# Shaping a minibinder against a glutaredoxin domain-containing protein

A tyrosine set in a helix, with a leucine and a methionine one turn along, marks the binding site on this target, a glutaredoxin domain-containing protein from Cytophagales. A second helical stretch and the C-terminal tail complete the surface.

Target sequence: MQKLKPLLYGTDWCPKTTGFRNYFQLMGISYEYFNVEKDPDAEQAVKDMNNGKIKFPMVVIGEKKLKNPSIQDLNIALNSYGLLTQEAE

Starting minibinder, 88 residues: GPPPAGDRYRIAVKLDPDDPAQGLVQRRGDGWTVTLISSAPNLAERAEEIARKALAEARKLGISSATIRLIHFDEPDNVIEIEAQAPN

Computed backbone of the complex, before any changes:
């Protein structure tokens, strides 16, 4: 059974996007990264979630859409979807 | 107690009363590493306090010493490492 994956929308040059990628990797959380500058479908997805505006980084976890979240907001969302369980895989 | 059998465990460390930081405990060779990622300001100034708290959480898993790696969320390449050992 496949676990829910966070979706990260951002750019390669944005330090906070890099911070989220490093966080997911270091915590062992499987995620997908979409570059909004190289992927027009990713750019449109961000616009659709933000009333036509480009905002990044964005993190989507299930039905939660986190606009430039703090790490605390990210952790709350990850925990609500069971992605921060104490038993590591 | 004896150290845990597995290789990776997640912990939470209370740096502020209502906002625990998340960490990953990993077996590294014959020892243990605890990586803690925080957005707290002045991480370097609090490093020894945070390392003590991180080791205290790892002790609940049976780990008495570890390399504590503290990473500021916005500066992930700037890693602070502290060797920590529980008092006997």
């Amino acid at each position: 059974m496949q676990k829910l994956k966070p979706l990260l929308y951002g750019t390669d040059w944005c330090p906070k996007t890099t911070g989220f990628r490093n966080y997911f990797q270091l915590m062992g959380i499987s995620y997908e990264y979409f570059n909004v500058e190289k992927d027009p479908d990713a750019e449109q997805a961000v616009k659709d979630m933000n009333n036509g505006k480009i905002k990044f980084p964005m993190v989507v976890i299930g039905e939660k859409k986190l606009k430039n979240p703090s790490i605390q907001d990210l952790n709350i969302a990850l925990n609500s979807y069971g992605l921060l369980t104490q038993e590591a895989e | 107690g004896p150290p845990p059998a597995g290789d990776r465990y997640r912990i939470a460390v209370k740096l502020d009363p209502d906002d625990p930081a998340q960490g990953l405990v990993q077996r590294r060779g014959d020892g243990w590493t605890v990586t803690l990622i925080s957005s707290a300001p002045n991480l370097a100034e609090r490093a020894e306090e945070i390392a003590r708290k991180a080791l205290a959480e790892a002790r609940k898993l049976g780990i008495s010493s570890a390399t504590i790696r503290l990473i500021h969320f916005d500066e992930p390449d700037n890693v602070i490492e502290i060797e920590a050992q529980a008092p006997n």

All structures and binding effects described here were predicted by computation, and none was measured.

In the starting model, binder I37 rested against that tyrosine, target Y23, and against target L26. Binder F73 reached from a loop to target K16, G19, F20 and I71. On the binder's second strand, D19 hydrogen-bonded to target Q72 and Q22 lay against target N75 and L84, while R8 and R10 on its first strand bonded to the target's backbone. Each mutant was made from the best design so far, the current lead, and compared with it.

## Q22H

The Q22H mutant was expected to be a stronger binder than the starting design. Histidine lay against target N75 and L84, just as glutamine had. Its flat, less flexible ring may have fitted that partly polar surface better, although the contacts alone did not explain the gain. This mutant became the current lead.

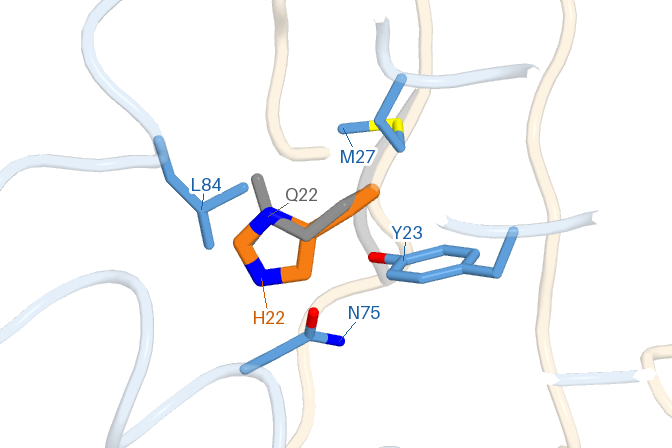
Q22H, with the old side chain in gray, the new one in orange, and target Y23, M27, N75 and L84 in blue. Here and below, any dashes link polar atoms that lie close in one sampled model; only those that persist from model to model count as bonds in the text.

## S39D

Predicted binding was much weaker with S39D. The serine, in a binder loop, had hydrogen-bonded to target Q72. Aspartate kept that bond, touched target I71 and bonded to its backbone. Extra contacts do not guarantee a gain: in this setting, drawing a charged group out of water may have cost more than they repaid. The lead kept its serine.

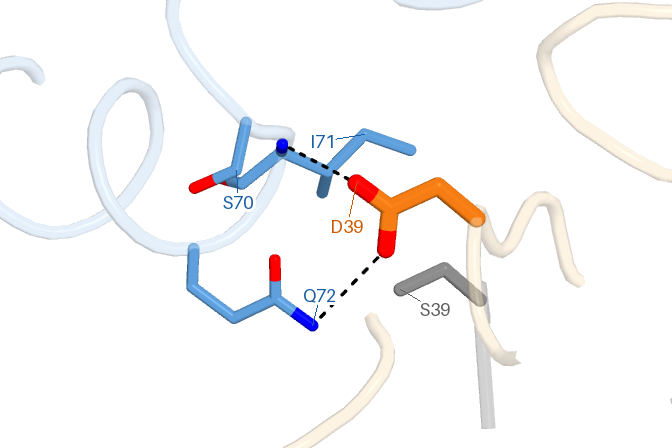
S39D beside target S70, I71 and Q72.

## H22L

H22L was predicted to be severely damaging and was set aside. Histidine had met target N75 and L84, but the leucine mutant could not be placed reliably on the target. A branched hydrocarbon may be a poor neighbor for an asparagine amide, though no dependable structure supported that inference.

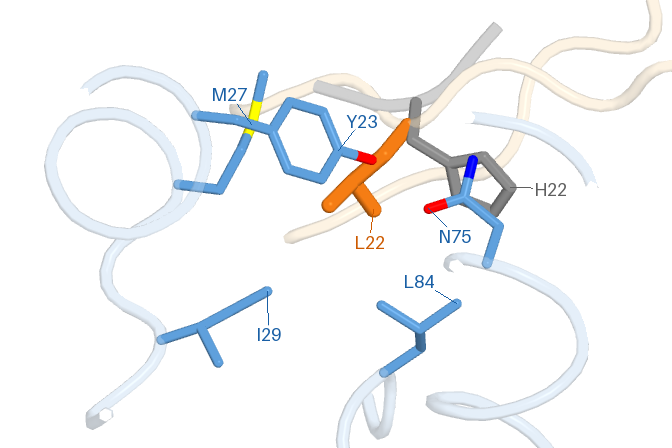
H22L with target Y23, M27, I29, N75 and L84.

## R8V

The R8V mutant was expected to be a weaker binder. In the current lead, this first-strand position shared a backbone-to-backbone hydrogen bond with target A88, whereas valine only leaned against that residue. New contacts from binder I37 to target M27 and binder F73 to target Y23 apparently did not compensate, and the arginine stayed.

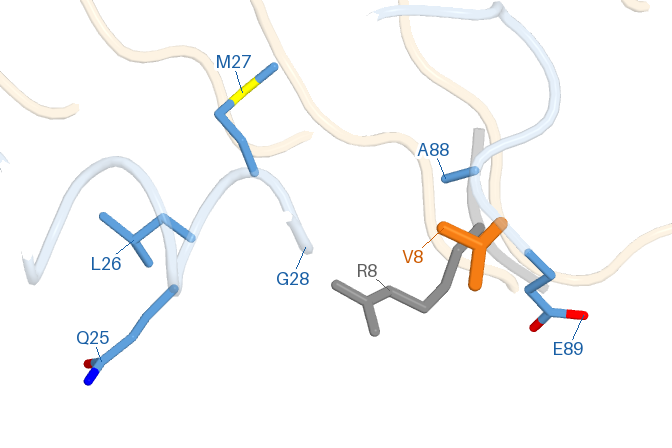
R8V near target Q25, L26, M27, G28, A88 and E89.

## R10Q and L24E

Together, R10Q and L24E made predicted binding far weaker. Binder R10, although near the like charge of target K3, had bonded to the backbone of target M27, G28, T85 and E87. Binder L24, on the second strand, had only grazed target L26, M27 and A88. The mutant yielded no trustworthy complex. Losing the arginine's bonds, placing a charge beside nonpolar residues, or both could have been responsible. Neither mutation was kept.

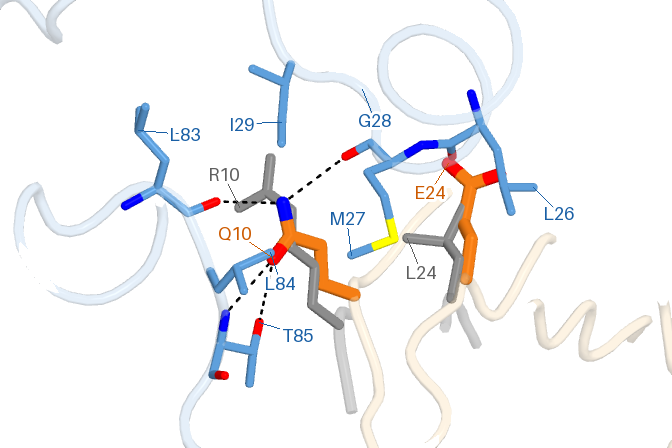
R10Q and L24E with target L26 to I29 and L83 to T85.

## F73I

F73I was predicted to be advantageous. Isoleucine covered target G19, F20 and I71 as phenylalanine had, so this nonpolar patch did not seem to need an aromatic ring. Elsewhere, binder H22, L24 and I37 gained contacts with target Y23, L26 and N22, respectively. Binder R8 and R10 lost their respective bonds to target A88 and G28, and binder Y9 parted from target Q86. The smaller side chain may have let the binder settle toward the helix. The mutant became the current lead.

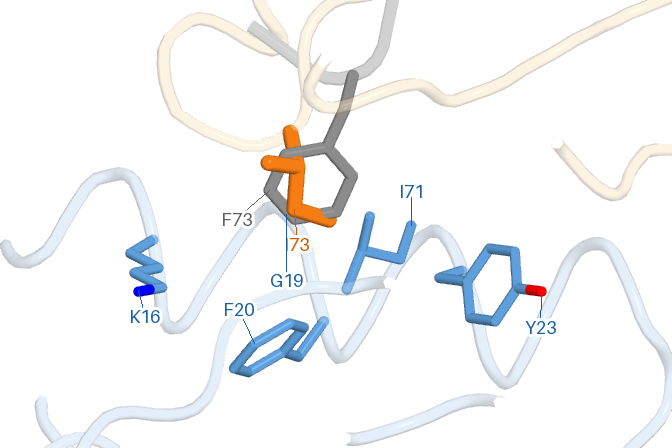
F73I among target K16, G19, F20, Y23 and I71.

## D19L and G23Y

The mutant combining D19L and G23Y was expected to be a much weaker binder. On the second strand, D19 had contacted target Q72, and G23 had just brushed target L26 and M27. No reliable binding arrangement emerged afterward. Leucine removed a polar partner for the target's glutamine, and tyrosine may have been too bulky for a glycine's place, but the effects could not be separated. Both were dropped.

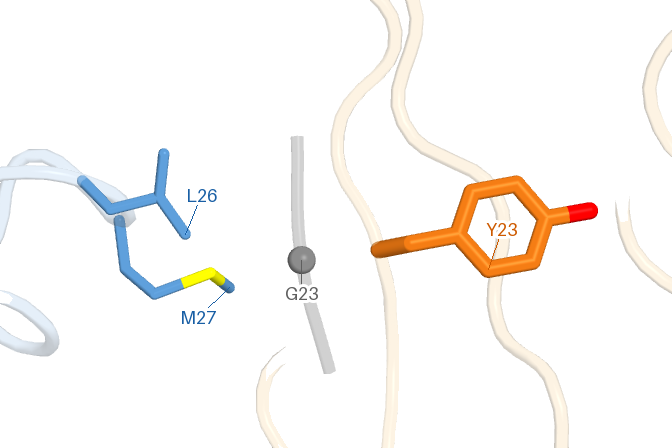
G23Y laid onto the earlier design's pose, beside target L26 and M27.

## I37Y and S39D

The mutant combining I37Y and S39D was expected to be a much stronger binder. On the third strand, tyrosine met the same target residues as isoleucine, N22, Y23 and L26, and its broad ring and polar tip plausibly suited that mixed surface. At binder position 39, serine had simply touched target I71, while aspartate also bonded to its backbone.

S39D alone had been predicted to be very damaging in an earlier lead. Either the tyrosine outweighed that cost, or the aspartate fitted differently alongside binder Y37 and I73. Both mutations entered the current lead, with neither earning sole credit.

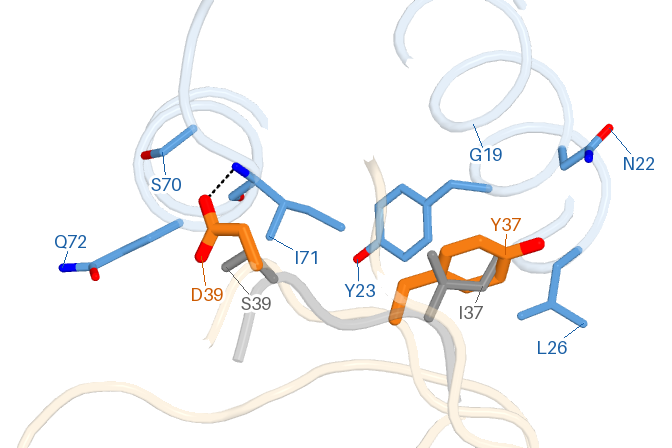
I37Y and S39D with target G19, N22, Y23, L26, S70, I71 and Q72.

## H22Q

Predicted binding was weaker after the reversion H22Q. Glutamine preserved the contacts with target N75 and L84 and even added one with target Y23, so lost contacts were not the explanation. Histidine had now been favored over glutamine in two backgrounds, and it remained.

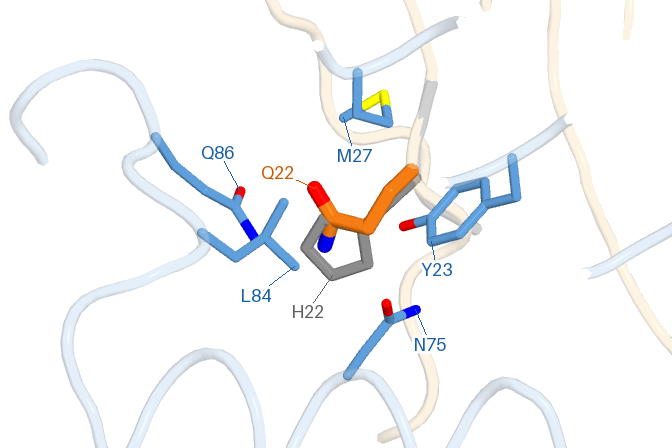
H22Q near target Y23, M27, N75, L84 and Q86.

## Y37I and D77S

Pairing Y37I with D77S was predicted to be damaging. Isoleucine still reached target N22, Y23 and L26, and binder loop position 77 made no lasting contact with the target as either residue. That pointed to the missing aromatic ring as the likelier cause, although an indirect effect of D77S on the loop could not be excluded. The current lead was unchanged.

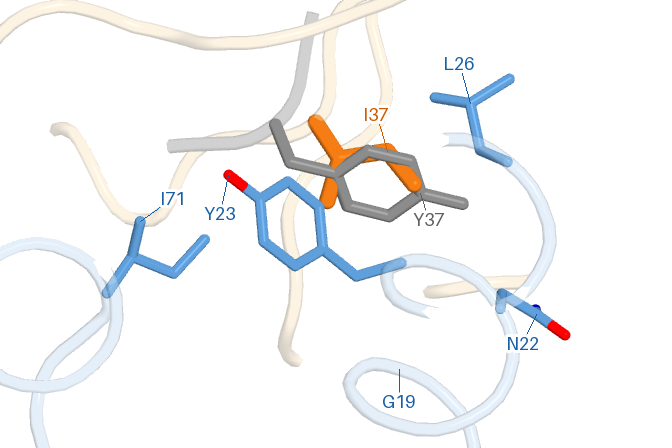
Y37I facing target G19, N22, Y23, L26 and I71.

## P76E

With P76E, predicted binding became far weaker. The loop proline had nestled against target P15, T18 and G19. Of these, glutamate kept only T18, while adding a hydrogen bond to target N22, and binder D74 gained a contact with target K16. Proline's compact ring and its restraint on the loop were probably worth more than these additions. It was retained.

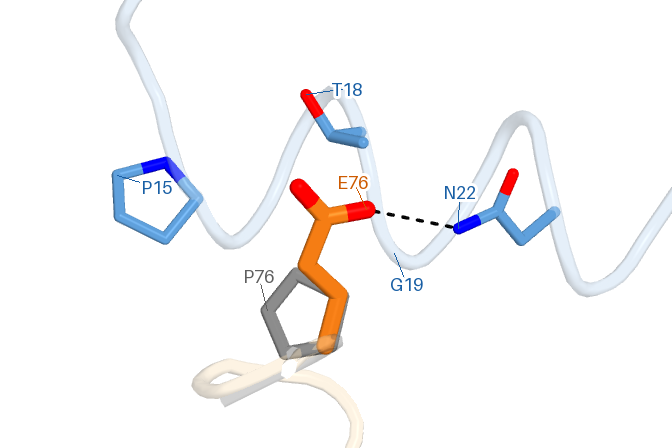
P76E beside target P15, T18, G19 and N22.

## R10E

R10E was predicted to be highly damaging and was discarded. In the current lead, arginine bonded to the backbone of target M27, L83 and T85 and lay against target M27 and Q86. Glutamate touched target M27 and T85 but bonded only to the latter, while binder Y37 gained a contact with target I71. Arginine can donate hydrogen bonds to several backbone carbonyls at once, whereas a carboxylate cannot, which likely contributed to the loss.

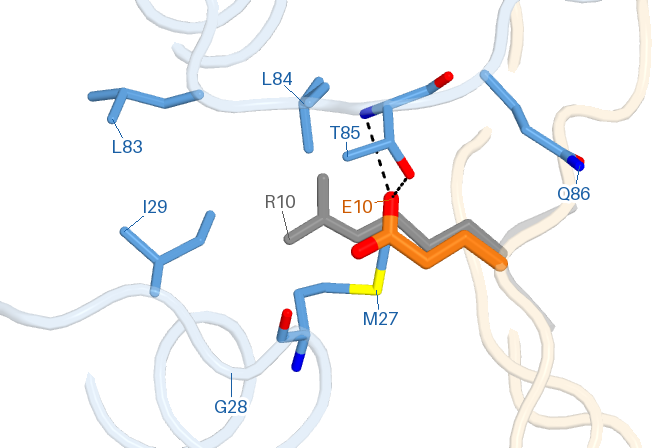
R10E with target M27 to I29 and L83 to Q86.

## R10I

The R10I mutant was expected to be a weaker binder. Isoleucine stayed against target M27 but made none of arginine's hydrogen bonds, and binder D39 and I73 picked up target S70 and K16, respectively. The setback was milder than with glutamate, perhaps because a neutral side chain avoided placing negative charge near carbonyl oxygens. Arginine was kept.

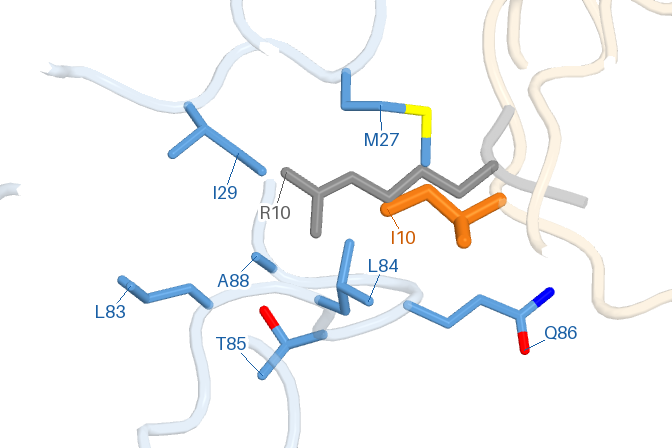
R10I near target M27, I29, L83 to Q86 and A88.

## D19I

Predicted binding was much weaker for D19I. Aspartate had touched and hydrogen-bonded to target Q72, and without it the binder found no dependable position on the target. Isoleucine's side chain cannot make that bond, suggesting that the polar contact mattered, as it may have in the earlier mutant containing D19L. The mutation was not carried forward.

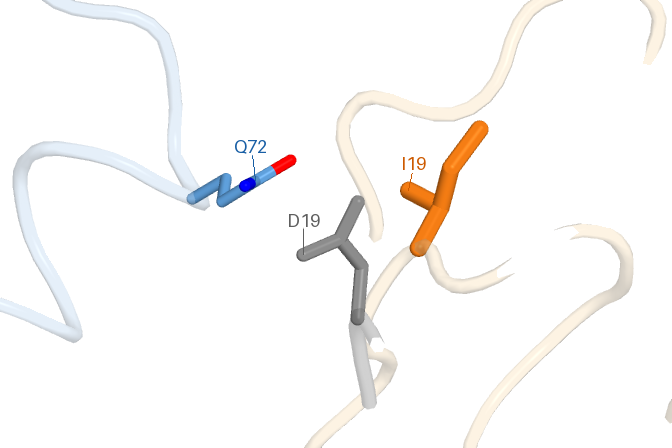
D19I laid onto the earlier design's pose, next to target Q72.

## Y37M and P76E

The combination of Y37M and P76E was predicted to be severely damaging. Methionine held on to target Y23 and L26 but lost target N22. Glutamate only skimmed target P15, where proline had covered P15, T18 and G19, and binder R8 lost a bond to the backbone of target L26. Since P76E alone had already carried a large predicted penalty, this mutant said little about methionine. Neither mutation was adopted.

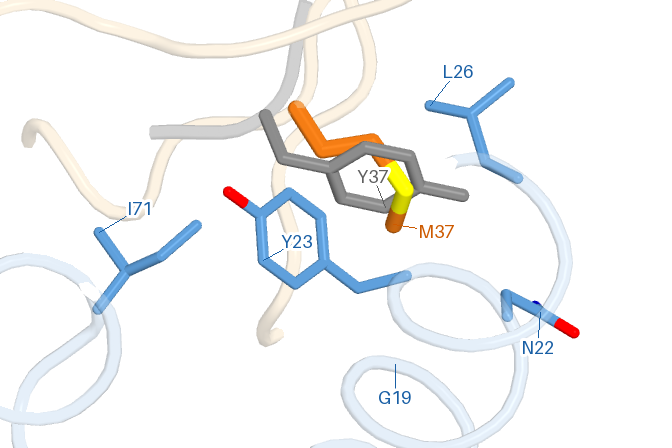
Y37M with target G19, N22, Y23, L26 and I71.

## D39L

The D39L mutant was expected to be a far weaker binder. Leucine still touched target I71 but could not reproduce aspartate's hydrogen bond to its backbone. The two side chains branch similarly, so polar chemistry seemed to matter more than shape in this background. Aspartate stayed.

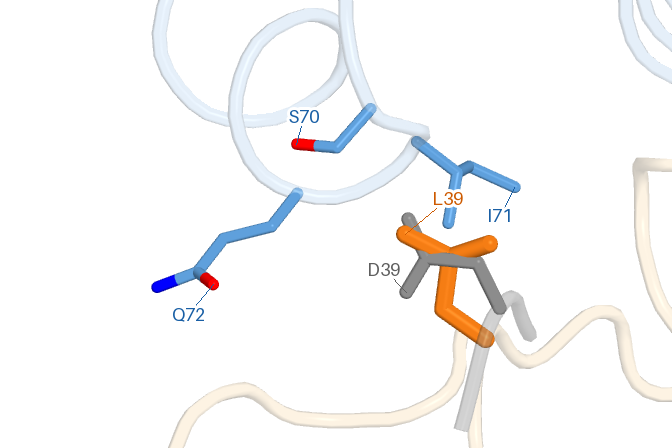
D39L alongside target S70, I71 and Q72.

## H22N

H22N was predicted to be damaging. Asparagine touched target Y23 in place of N75 and L84, and binder P20 took over from D19 in resting against target Q72. The shorter side chain probably could not reach histidine's partners, suggesting that polarity alone was not enough. The current lead kept histidine.

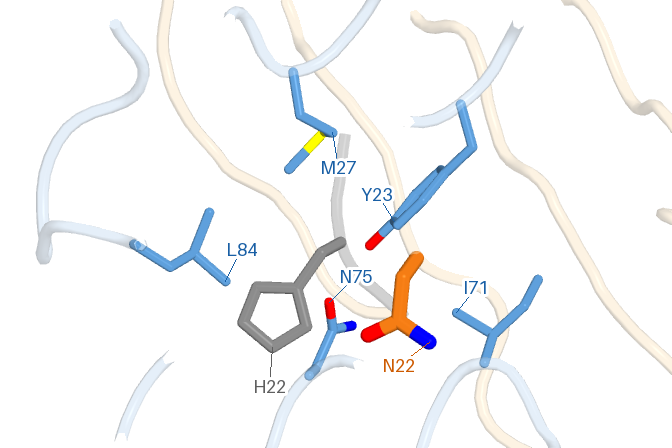
H22N among target Y23, M27, I71, N75 and L84.

## The resulting design: Q22H, I37Y, S39D and F73I

The best design overall carried Q22H, I37Y, S39D and F73I. Its interface was modelled with confidence, and it was expected to be a much stronger binder than the starting design.

Final sequence: GPPPAGDRYRIAVKLDPDDPAHGLVQRRGDGWTVTLYSDAPNLAERAEEIARKALAEARKLGISSATIRLIHIDEPDNVIEIEAQAPN

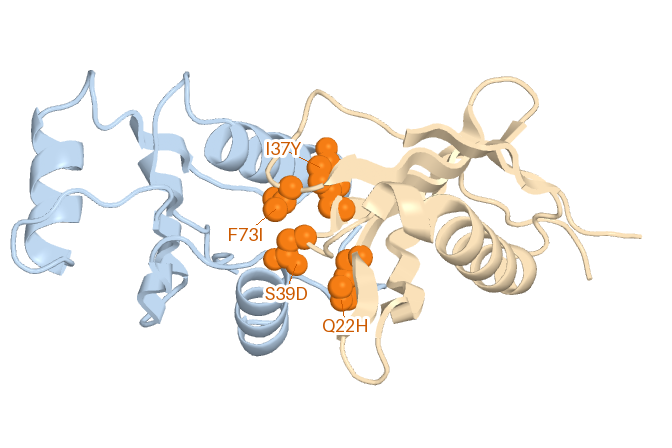
The whole final complex, with the target in pale blue, the binder in pale orange and the side chains that differ from the start as orange spheres.

## What this target wants from a binder

Along the helix bearing target Y23, the predictions favored closely fitting, uncharged side chains: tyrosine at binder position 37 against target N22, Y23 and L26, isoleucine over phenylalanine at 73 against target G19, F20 and I71, and proline at 76 against target P15, T18 and G19. Binder L24 and T35 added cover for target L26.

Around that center, they favored polar partners. Binder R10 bonded to the backbone of target M27, L83 and T85, and binder R8 to that of target L26. Binder D19 paired with target Q72, and histidine at binder position 22 suited target N75 and L84 better than glutamine, asparagine or leucine did. Aspartate at binder position 39, bonded to the backbone of target I71, was favored only in the company of binder Y37 and I73.

The predictions argued against aliphatic replacements at binder positions 8, 10, 19, 22 and 39, and strongly against glutamate at 10 or 76. They favored a binder that covered the helix snugly while keeping its hydrogen bonds to the surrounding backbone and to target Q72.